# Shaping an antibody against the pseudopilin PulG

The target is a Streptococcus protein annotated as PulG, a pseudopilin of the type II secretory pathway.

Target sequence: MALAIFASIATLLLGQIQKNRQEEAKILQKEEVLRVAKMALQTGQNQVNINGVEIQVFSSEKGLEVYHGSEQLLAIKEP

The binder is an antibody Fv, made of heavy-chain and light-chain variable domains. Numbering runs sequentially along each chain.

Starting design: VH: EVQLQQSGPELVQPGASVKISCKTSGYTDTYRVIHWVKQSHGKSLEWIGGIWLDDGDASYKQSFKDKATLTVDKSSSTAYMELNSLTSEDSAVYYCATNLTAYWGQGTLVTVSA VL: DILLTQSPAILSVSPGERVSFSCRASQSIGRQLHWFQQRINGSPRLLIEYATTLASGIPSRFSGSGSGTDFTLTINSVESEDIADYYCQQIYNLPLTFGSGTKLEIK

Predicted complex (target, then binder):
């Protein structure tokens, strides 16, 4: 009985640790995406691909739109 | 999930105007451009224009500048397109799209009949 | 305006065959090209973004290749649900423009 209780607690703790690591990985991925997007804007490039992170910048007379895949990261209007 | 819901089909007479709506959801910011696209029967897709949701600033294809007027209601995240002086050549399905045409509405059929 | 030329106008193939769709741009557009599927009575559905990237939720039998002026959409094993019209679209500049489409028929 005592060993079964400890095994159950260990299983729950492992599950929580794995969940926390998944959340950390998502945050790091978002930060990498934003760094690549910043690089594209700073260098004036409309397309960059760094380590599988592909950023597209659509420019028009109205402003800029920055994409990662189909997801818009930000937009900047011309003053 | 980004979603666009368009108003229903319109049957109108030549010379009239029609106003089509496109309600967007699945994001909270207003820094989106809503694009409008015409698809005539059995024909390719043609870009009409695009409008910024935040302030209604719009760009138009030159051939549509006198035909279409784009507006927005920022508070409801709804874009509108008004087509004026309708003729049979304006009969088509009209789409709205966003995220540089990654996401599309279901389309609005406009039929101009004598 | 950037002209997109799609060929052929109609492709007719048997289930399980590989099929390729061609799109050519009138000027270099880098990889700024989308591919769409449109089933009868449906809206355009994004298949391939930026010439080569499979869009979310799209089966892996679809792929895209090319850059510059020549682009290809490929279905490596056609299924009956793939009966549709297929369009390319440039997202390089305004006005946004589309190809005239290729109809896929299944024998």
């Amino acid at each position: 009985m005592a060993l079964a209780i400890f095994a159950s607690i260990a299983t729950l703790l492992l599950g929580q640790i794995q969940k926390n690591r998944q959340e950390e990985a998502k945050i790091l991925q978002k930060e990498e995406v934003l760094r690549v997007a910043k690089m594209a804007l700073q260098t004036g490039q409309n397309q960059v691909n760094i380590n599988g992170v592909e950023i597209q910048v659509f420019s028009s007379e109205k402003g800029l739109e920055v994409y990662h895949g189909s997801e818009q990261l930000l937009a900047i209007k011309e003053p | 999930e980004v979603q666009l819901q368009q108003s229903g089909p319109e049957l109108v007479q030549p010379g009239a105007s029609v106003k089509i709506s496109c309600k967007t959801s699945g994001y909270t910011d207003t820094y989106r451009v809503i694009h409008w696209v015409k698809q005539s029967h059995g024909k390719s897709l043609e870009w009409i224009g695009g409008i910024w949701l935040d302030d209604g600033d719009a760009s138009y294809k030159q051939s549509f500048k006198d035909k279409a007027t784009l507006t927005v209601d920022k508070s409801s995240s709804t874009a509108y397109m008004e087509l004026n002086s309708l003729t049979s050549e304006d009969s088509a399905v009209y789409y709205c799209a966003t995220n540089l045409t990654a996401y599309w509405g279901q389309g609005t059929l406009v039929t101009v009949s004598a | 305006d950037i002209l997109l030329t799609q060929s052929p106008a109609i492709l007719s193939v048997s289930p399980g065959e590989r099929v390729s769709f061609s799109c050519r741009a009138s000027q270099s557009i880098g990889r700024q090209l989308h591919w769409f599927q449109q089933r009868i009575n449906g809206s355009p559905r994004l298949l391939i973004e930026y010439a080569t990237t499979l869009a979310s939720g799209i089966p892996s039998r679809f792929s895209g290749s090319g850059s510059g002026t020549d682009f290809t959409l490929t279905i490596n094993s056609v299924e009956s649900e793939d009966i549709a019209d297929y369009y390319c679209q440039q997202i390089y500049n305004l006005p946004l423009t589309f190809g005239s489409g290729t109809k896929l028929e299944i024998k």

The site consists mostly of strands, which present the target's aromatic Phe58 and Tyr67, polar Gln47, Glu54, Gln56 and Gln72, and positively charged Lys77. Loops contribute Lys62, Gly69 and Ser70.

All structures and binding effects here come from a prediction model, with nothing measured in a laboratory. Each trial is built on the reference, the best design so far, and compared with it.

## The CDR3 loops and heavy-chain CDR2

Trial 1 makes the heavy-chain changes D54E and N99F, and predicted affinity is far lower. In the reference, Asp54 forms a salt bridge with the target's Lys77, while Asn99 rests on its Tyr67 and hydrogen-bonds to its Ser70 backbone. Glutamate keeps the charge at greater length, but phenylalanine cannot make that hydrogen bond. The variant has no reliable placement on the target, so its contacts are unknown.

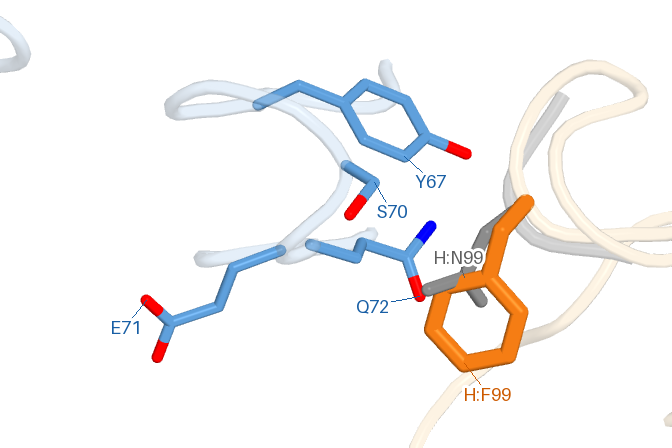
Heavy-chain N99F near the target's Tyr67 and Ser70, with the old side chain gray, the new one orange and target residues blue. The close-ups each come from a single predicted structure, whose polar contacts are dashed; a bond that most other predictions lack is treated as absent in the text.

With light-chain I91G and L96P, trial 2 ranks far worse. Leu96 lies against the target's Phe58, which Ile91 only grazes. No dependable pose emerges. Glycine and proline remove hydrophobic bulk and alter backbone flexibility, which may distort the loop.

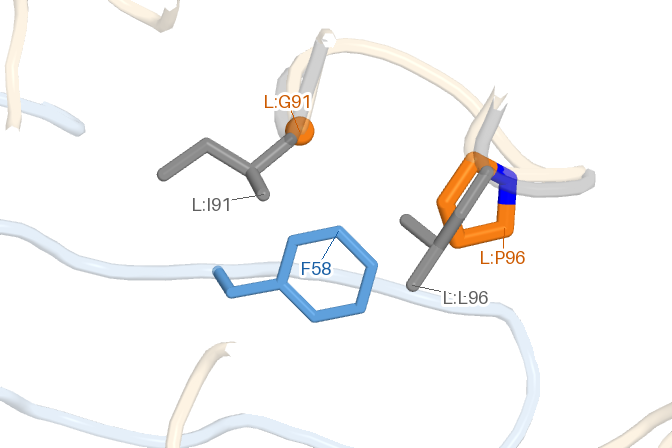
Light-chain I91G and L96P by the target's Phe58, overlaid on the reference pose.

Trial 3 combines heavy-chain W52N and A102D with light-chain E49S, and predicted binding is reduced. Trp52 spans the target's Lys62, Ala75 and Lys77, while Ala102 and Glu49 meet its Gly69–Ser70 loop. The new pose is uncertain, but a small amide is unlikely to cover what tryptophan's broad ring does.

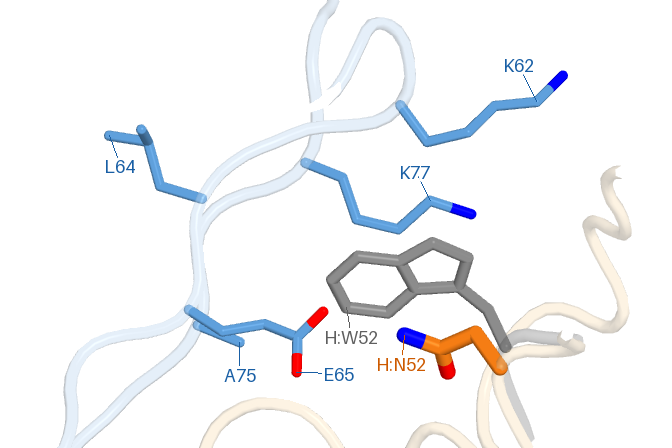
Heavy-chain W52N near the target's Lys62, Ala75 and Lys77, overlaid on the reference pose.

Heavy-chain D55N joins light-chain Y92F and N93L in trial 4, which ranks far lower. Asp55 pairs with the target's Lys77, whereas the two light-chain residues just brush its Phe58. Losing the negative charge could matter, though without a trustworthy pose the cause stays open.

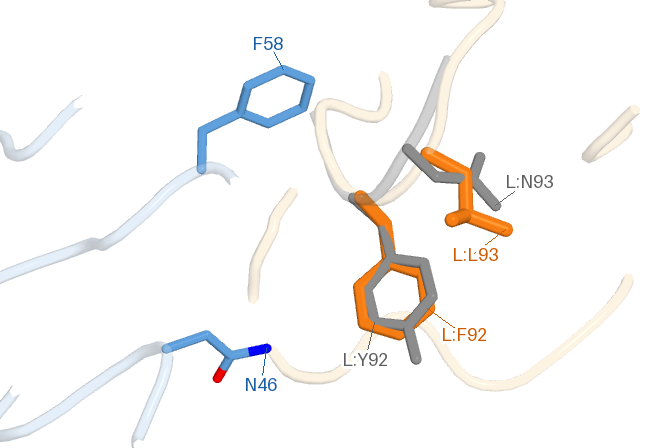
Light-chain Y92F and N93L near the target's Asn46 and Phe58, overlaid on the reference pose.

In trial 5, heavy-chain N99S and L100M are together predicted to be very harmful. Leu100 nestles against the target's Phe58 and Tyr67, and its backbone hydrogen-bonds to the latter. The model finds no convincing arrangement. Serine may fall short of Asn99's backbone partner, and flexible methionine may fit the rings less snugly than branched leucine.

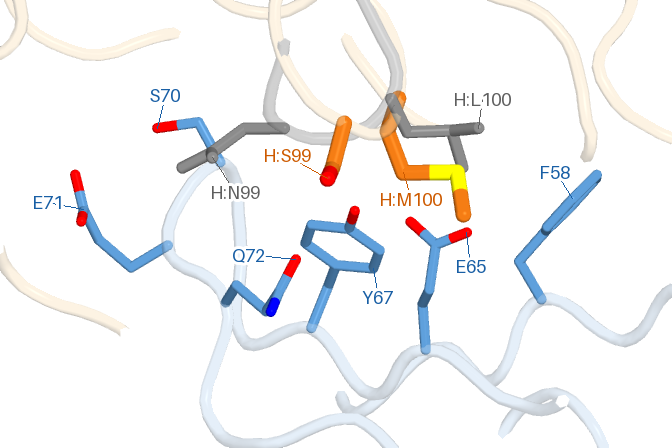
Heavy-chain N99S and L100M near the target's Phe58, Tyr67 and Ser70, overlaid on the reference pose.

## The CDR1 loops and their neighbors

Trial 6 tries heavy-chain R32H and W52F, and predicted affinity is much lower. Arg32 lies along the target's Gln72, and Trp52 reaches both of the site's lysines. The replacements are smaller and may leave gaps, but the pose is too uncertain to tell.

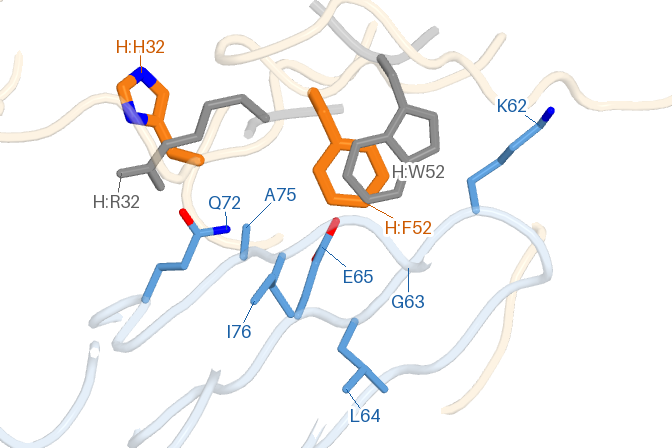
Heavy-chain R32H and W52F near the target's Lys62, Gln72 and Ala75.

For trial 7, heavy-chain Y31I comes with light-chain R31K and Y50S, and predicted binding is improved. Ile31 keeps the backbone hydrogen bond to the target's Gln72 and adds nonpolar contact with its Ala75. Lys31 still touches the target's Gln47 but lacks arginine's salt bridge to Glu54. Ser50 trades tyrosine's packing against the target's Gln56 and Gly69 for hydrogen bonds to Glu54 and Gln56, while light-chain Gln32 loses its own bond to Gln56.

A small residue may suit this polar patch better than a ring, though no change is tested alone. All three enter the reference.

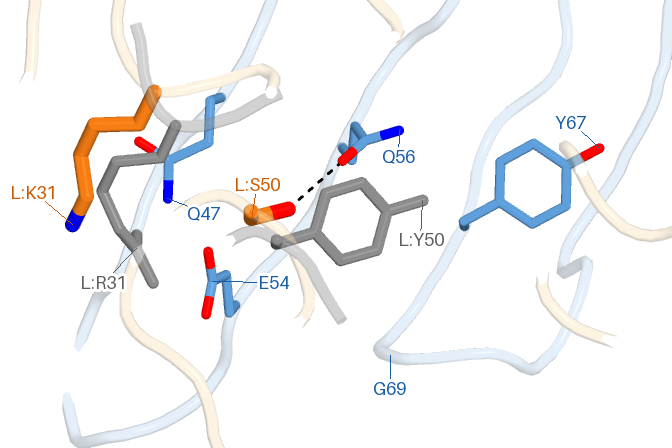
Light-chain R31K and Y50S by the target's Gln47, Glu54 and Gln56.

Trial 8, with heavy-chain R32K and Y103P plus light-chain Y92E, ranks much worse. Proline cannot reproduce Tyr103's hydrogen bond to the target's Ser70. Lysine lacks the flat tip of Arg32, which contacts the target's Gln72, and glutamate puts a charge near its Phe58. Any of these might contribute, and no reliable pose separates them.

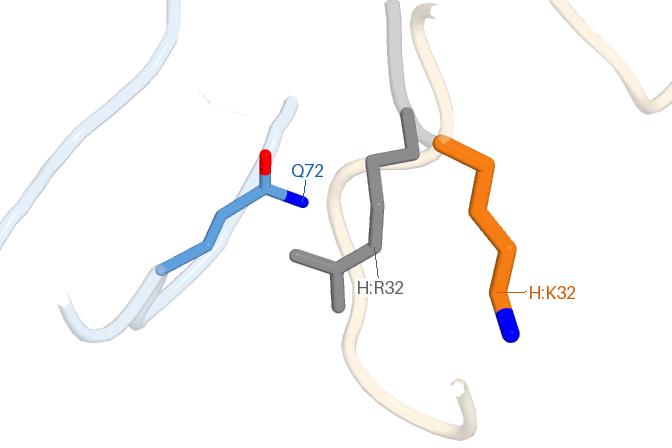
Heavy-chain R32K by the target's Gln72, overlaid on the reference pose.

Predicted affinity with heavy-chain I31L and Y103V, trial 9, is lower. Leu31 preserves isoleucine's contacts and also reaches the target's Lys77. Val103, however, makes no lasting contact where tyrosine met the target's Ser70, and light-chain Leu94 slips off its Ser60. The missing tyrosine looks the likelier cause.

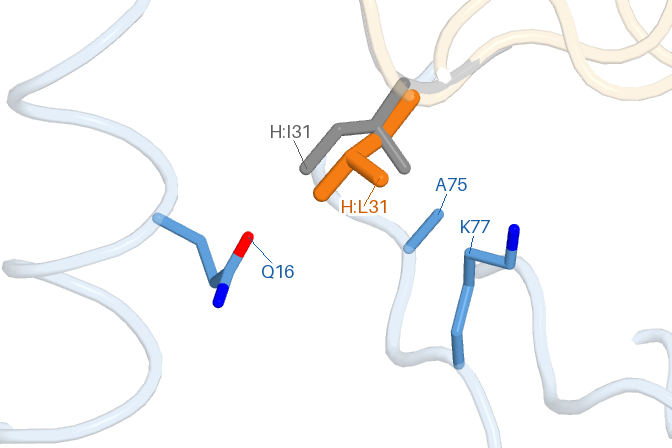
Heavy-chain I31L near the target's Ala75 and Lys77, with the earlier binder overlaid on the new pose.

## Around Phe58 and Gln56

Trial 10 brings heavy-chain D57F and L100F with light-chain L96I, and it ranks far lower. Phenylalanine at 57 cannot keep aspartate's salt bridge to the target's Lys62. The other changes reshape two leucines that meet its Phe58, possibly crowding the ring. The variant cannot be placed with confidence.

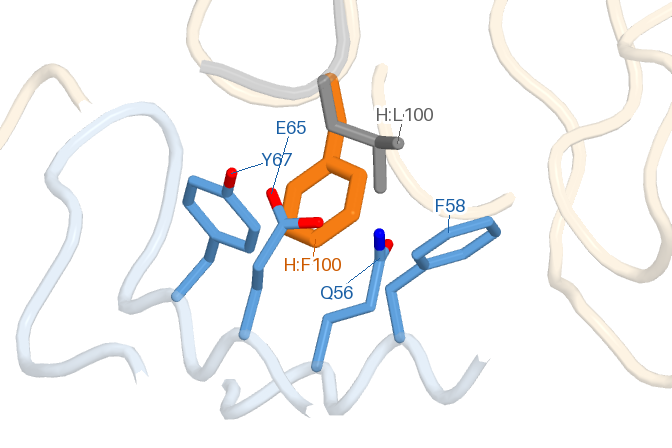
Heavy-chain L100F near the target's Phe58 and Tyr67, overlaid on the reference pose.

Heavy-chain D29N and light-chain I91V make up trial 11, which ranks higher. Residue 29 only skims the target's Gln72 in either form. The shorter Val91 eases off the target's Gln56, and heavy-chain Ile31 gains contact with its Lys77. These small shifts do not clearly explain the gain. Both changes are carried forward.

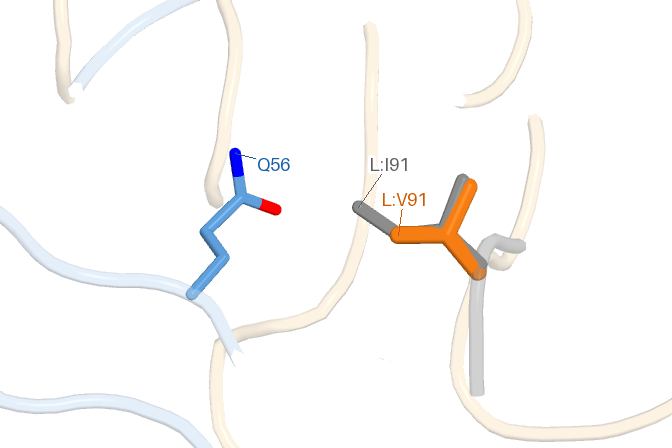
Light-chain I91V beside the target's Gln56.

In trial 12, heavy-chain Y103K accompanies light-chain Y92R and L96Y, and predicted binding is sharply reduced. Tyr103 hydrogen-bonds to the target's Ser70 and Glu71 in this reference, while Leu96 and, faintly, Tyr92 meet its Phe58. No credible pose results. Lysine may be a poor substitute for the ring, and tyrosine at 96 may be too bulky.

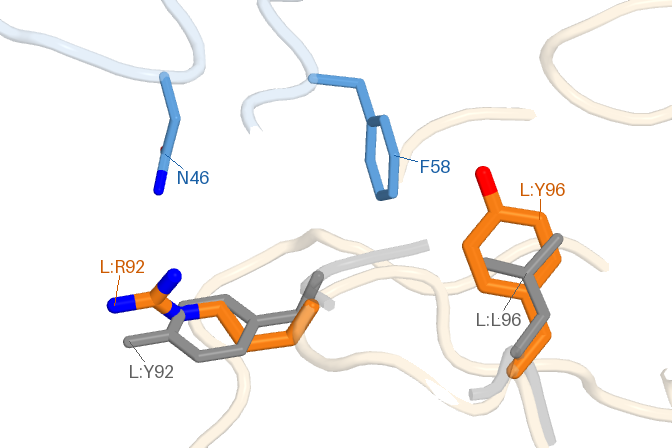
Light-chain Y92R and L96Y near the target's Asn46 and Phe58, overlaid on the reference pose.

## The polar patch and the Ser70 loop

Trial 13 makes the light-chain changes E49K and S50P, and predicted affinity is higher. Lys49, a framework residue, gives up glutamate's hydrogen bond to the target's Ser70 backbone and only lightly touches the surface. Pro50 presses against the target's Glu54 and Gln56 instead of hydrogen-bonding to them. Light-chain Gln32 now hydrogen-bonds to the target's Gln56 and Asn46 backbone, although heavy-chain Tyr103 loses its bond to Ser70.

Lysine may ease repulsion near the target's acidic Glu54, and proline may steady the loop. The pair joins the reference.

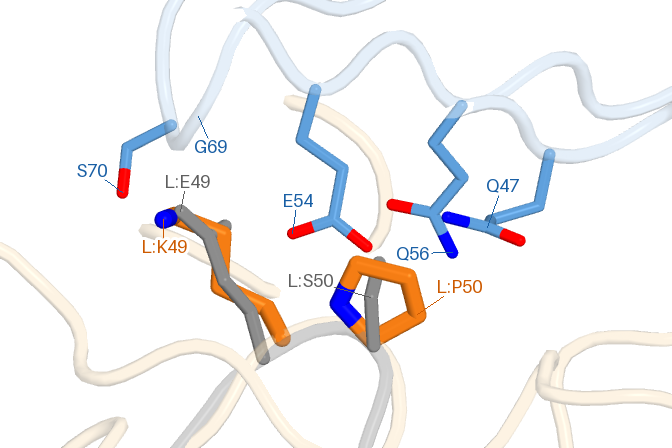
Light-chain E49K and S50P near the target's Glu54, Gln56 and Ser70.

With heavy-chain I31D, A102H and Y103E, trial 14 ranks far worse. Asp31 retains the backbone bond to the target's Gln72 but loses the packing against Ala75 and Lys77. His102 touches the target's Ser70 as alanine does. Glu103 scarcely reaches that serine and drops the hydrogen bond to the target's Glu71, which may repel it. Light-chain Pro50 gains contact with the target's Gln47, apparently too little to compensate.

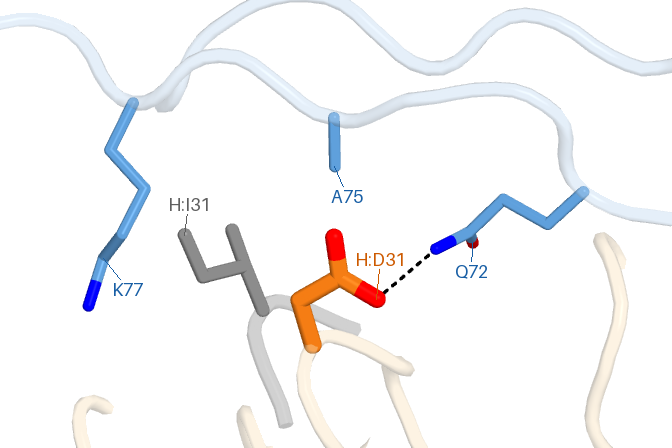
Heavy-chain I31D near the target's Gln72, Ala75 and Lys77.

Trial 15 combines heavy-chain S59R and N99E with light-chain L96I, a set predicted to be strongly harmful. Arginine replaces a serine at the fringe of the target's Lys62, bringing like charges close. Glutamate cannot donate Asn99's hydrogen bond to the target's Ser70 backbone, and isoleucine alters the shape facing its Phe58. The pose is unresolved, so these remain possible causes.

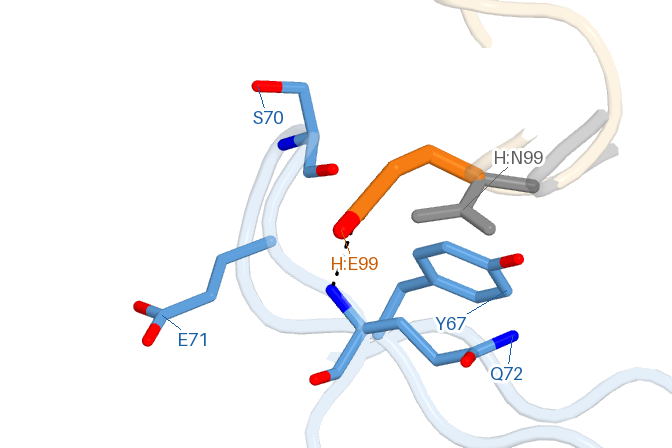
Heavy-chain N99E near the target's Tyr67, Ser70 and Glu71.

## The lysines and the edges of the site

Heavy-chain D54G and L100S, in trial 16, leave predicted affinity far lower. Glycine removes an acidic partner of the target's Lys77, and serine removes the hydrophobic bulk against its Phe58 and Tyr67. Both losses plausibly hurt, but no well-defined pose shows how.

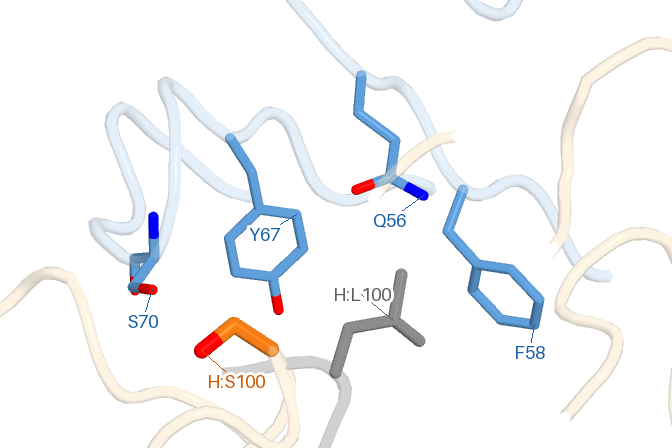
Heavy-chain L100S near the target's Phe58 and Tyr67, overlaid on the reference pose.

Trial 17 pairs heavy-chain S59E with light-chain K31N and ranks lower. Glu59 makes fuller contact with the target's Lys62, and Asn31 adds hydrogen bonds to its Gln47 and Glu54. Heavy-chain Asp57 gains a salt bridge to the target's Lys77, and Trp52 reaches its Gly63.

However, heavy-chain Ile31, Arg32 and Trp52 lose packing against the target's Lys77, Gln72 and Ala75, respectively. The new polar bonds may not repay those losses.

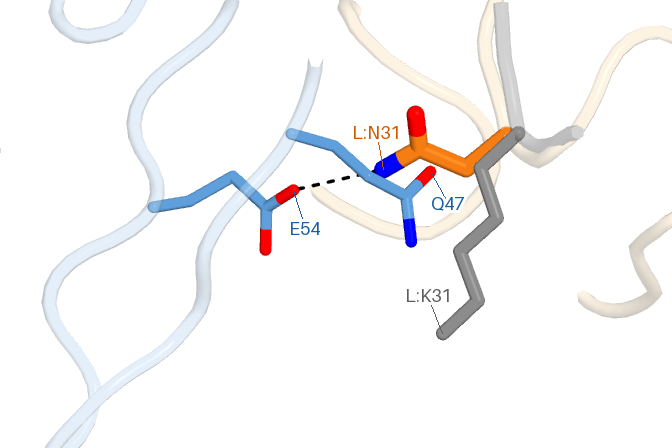
Light-chain K31N by the target's Gln47 and Glu54.

## The complete interface

The best design comes from trial 13. It carries heavy-chain D29N and Y31I with light-chain R31K, E49K, Y50P and I91V. It ranks far higher than the start, and its modelled interface is moderately confident.

Final design: VH: EVQLQQSGPELVQPGASVKISCKTSGYTNTIRVIHWVKQSHGKSLEWIGGIWLDDGDASYKQSFKDKATLTVDKSSSTAYMELNSLTSEDSAVYYCATNLTAYWGQGTLVTVSA VL: DILLTQSPAILSVSPGERVSFSCRASQSIGKQLHWFQQRINGSPRLLIKPATTLASGIPSRFSGSGSGTDFTLTINSVESEDIADYYCQQVYNLPLTFGSGTKLEIK

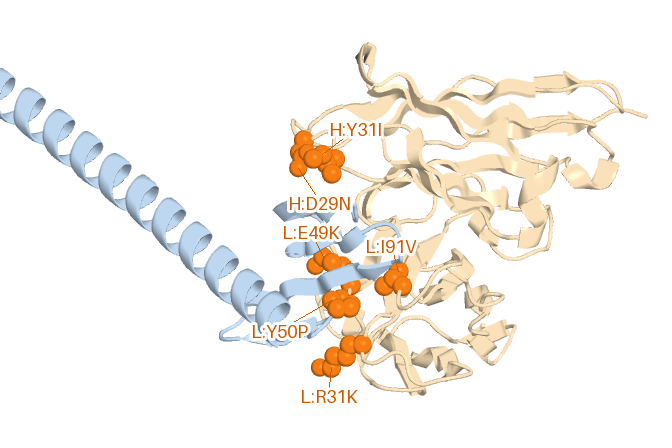
The final complex, with the target pale blue, the binder pale orange and side chains that differ from the start as orange spheres.

## What PulG wants from a binder

Because changes always come in groups, preferences at single positions are inferences. The predictions favor leucines at heavy-chain 100 and light-chain 94 and 96 around the target's Phe58, with heavy-chain Asn99 meeting its Tyr67 and Ser70 backbone. They also favor heavy-chain Tyr103 beside the target's Ser70 and Glu71.

The target's Lys62 and Lys77 appear to want the broad ring of heavy-chain Trp52, backed by Asp54, Asp55 and Asp57. Nearby, an aliphatic residue at heavy-chain 31 covers the target's Ala75, and Arg32 lies along its Gln72.

The predicted gains come mostly from changes around the target's Glu54 and Gln56. The favored combination there has compact light-chain Pro50 and Val91, Lys49 in place of an acid, and Gln32 and His34 supplying hydrogen bonds.

The predictions argue against reshaping the leucines at heavy-chain 100 and light-chain 96, shrinking heavy-chain Trp52, or replacing heavy-chain Asn99, Tyr103 or the aspartates facing the lysines. They also caution against adding hydrogen bonds at the edge at the cost of packing elsewhere.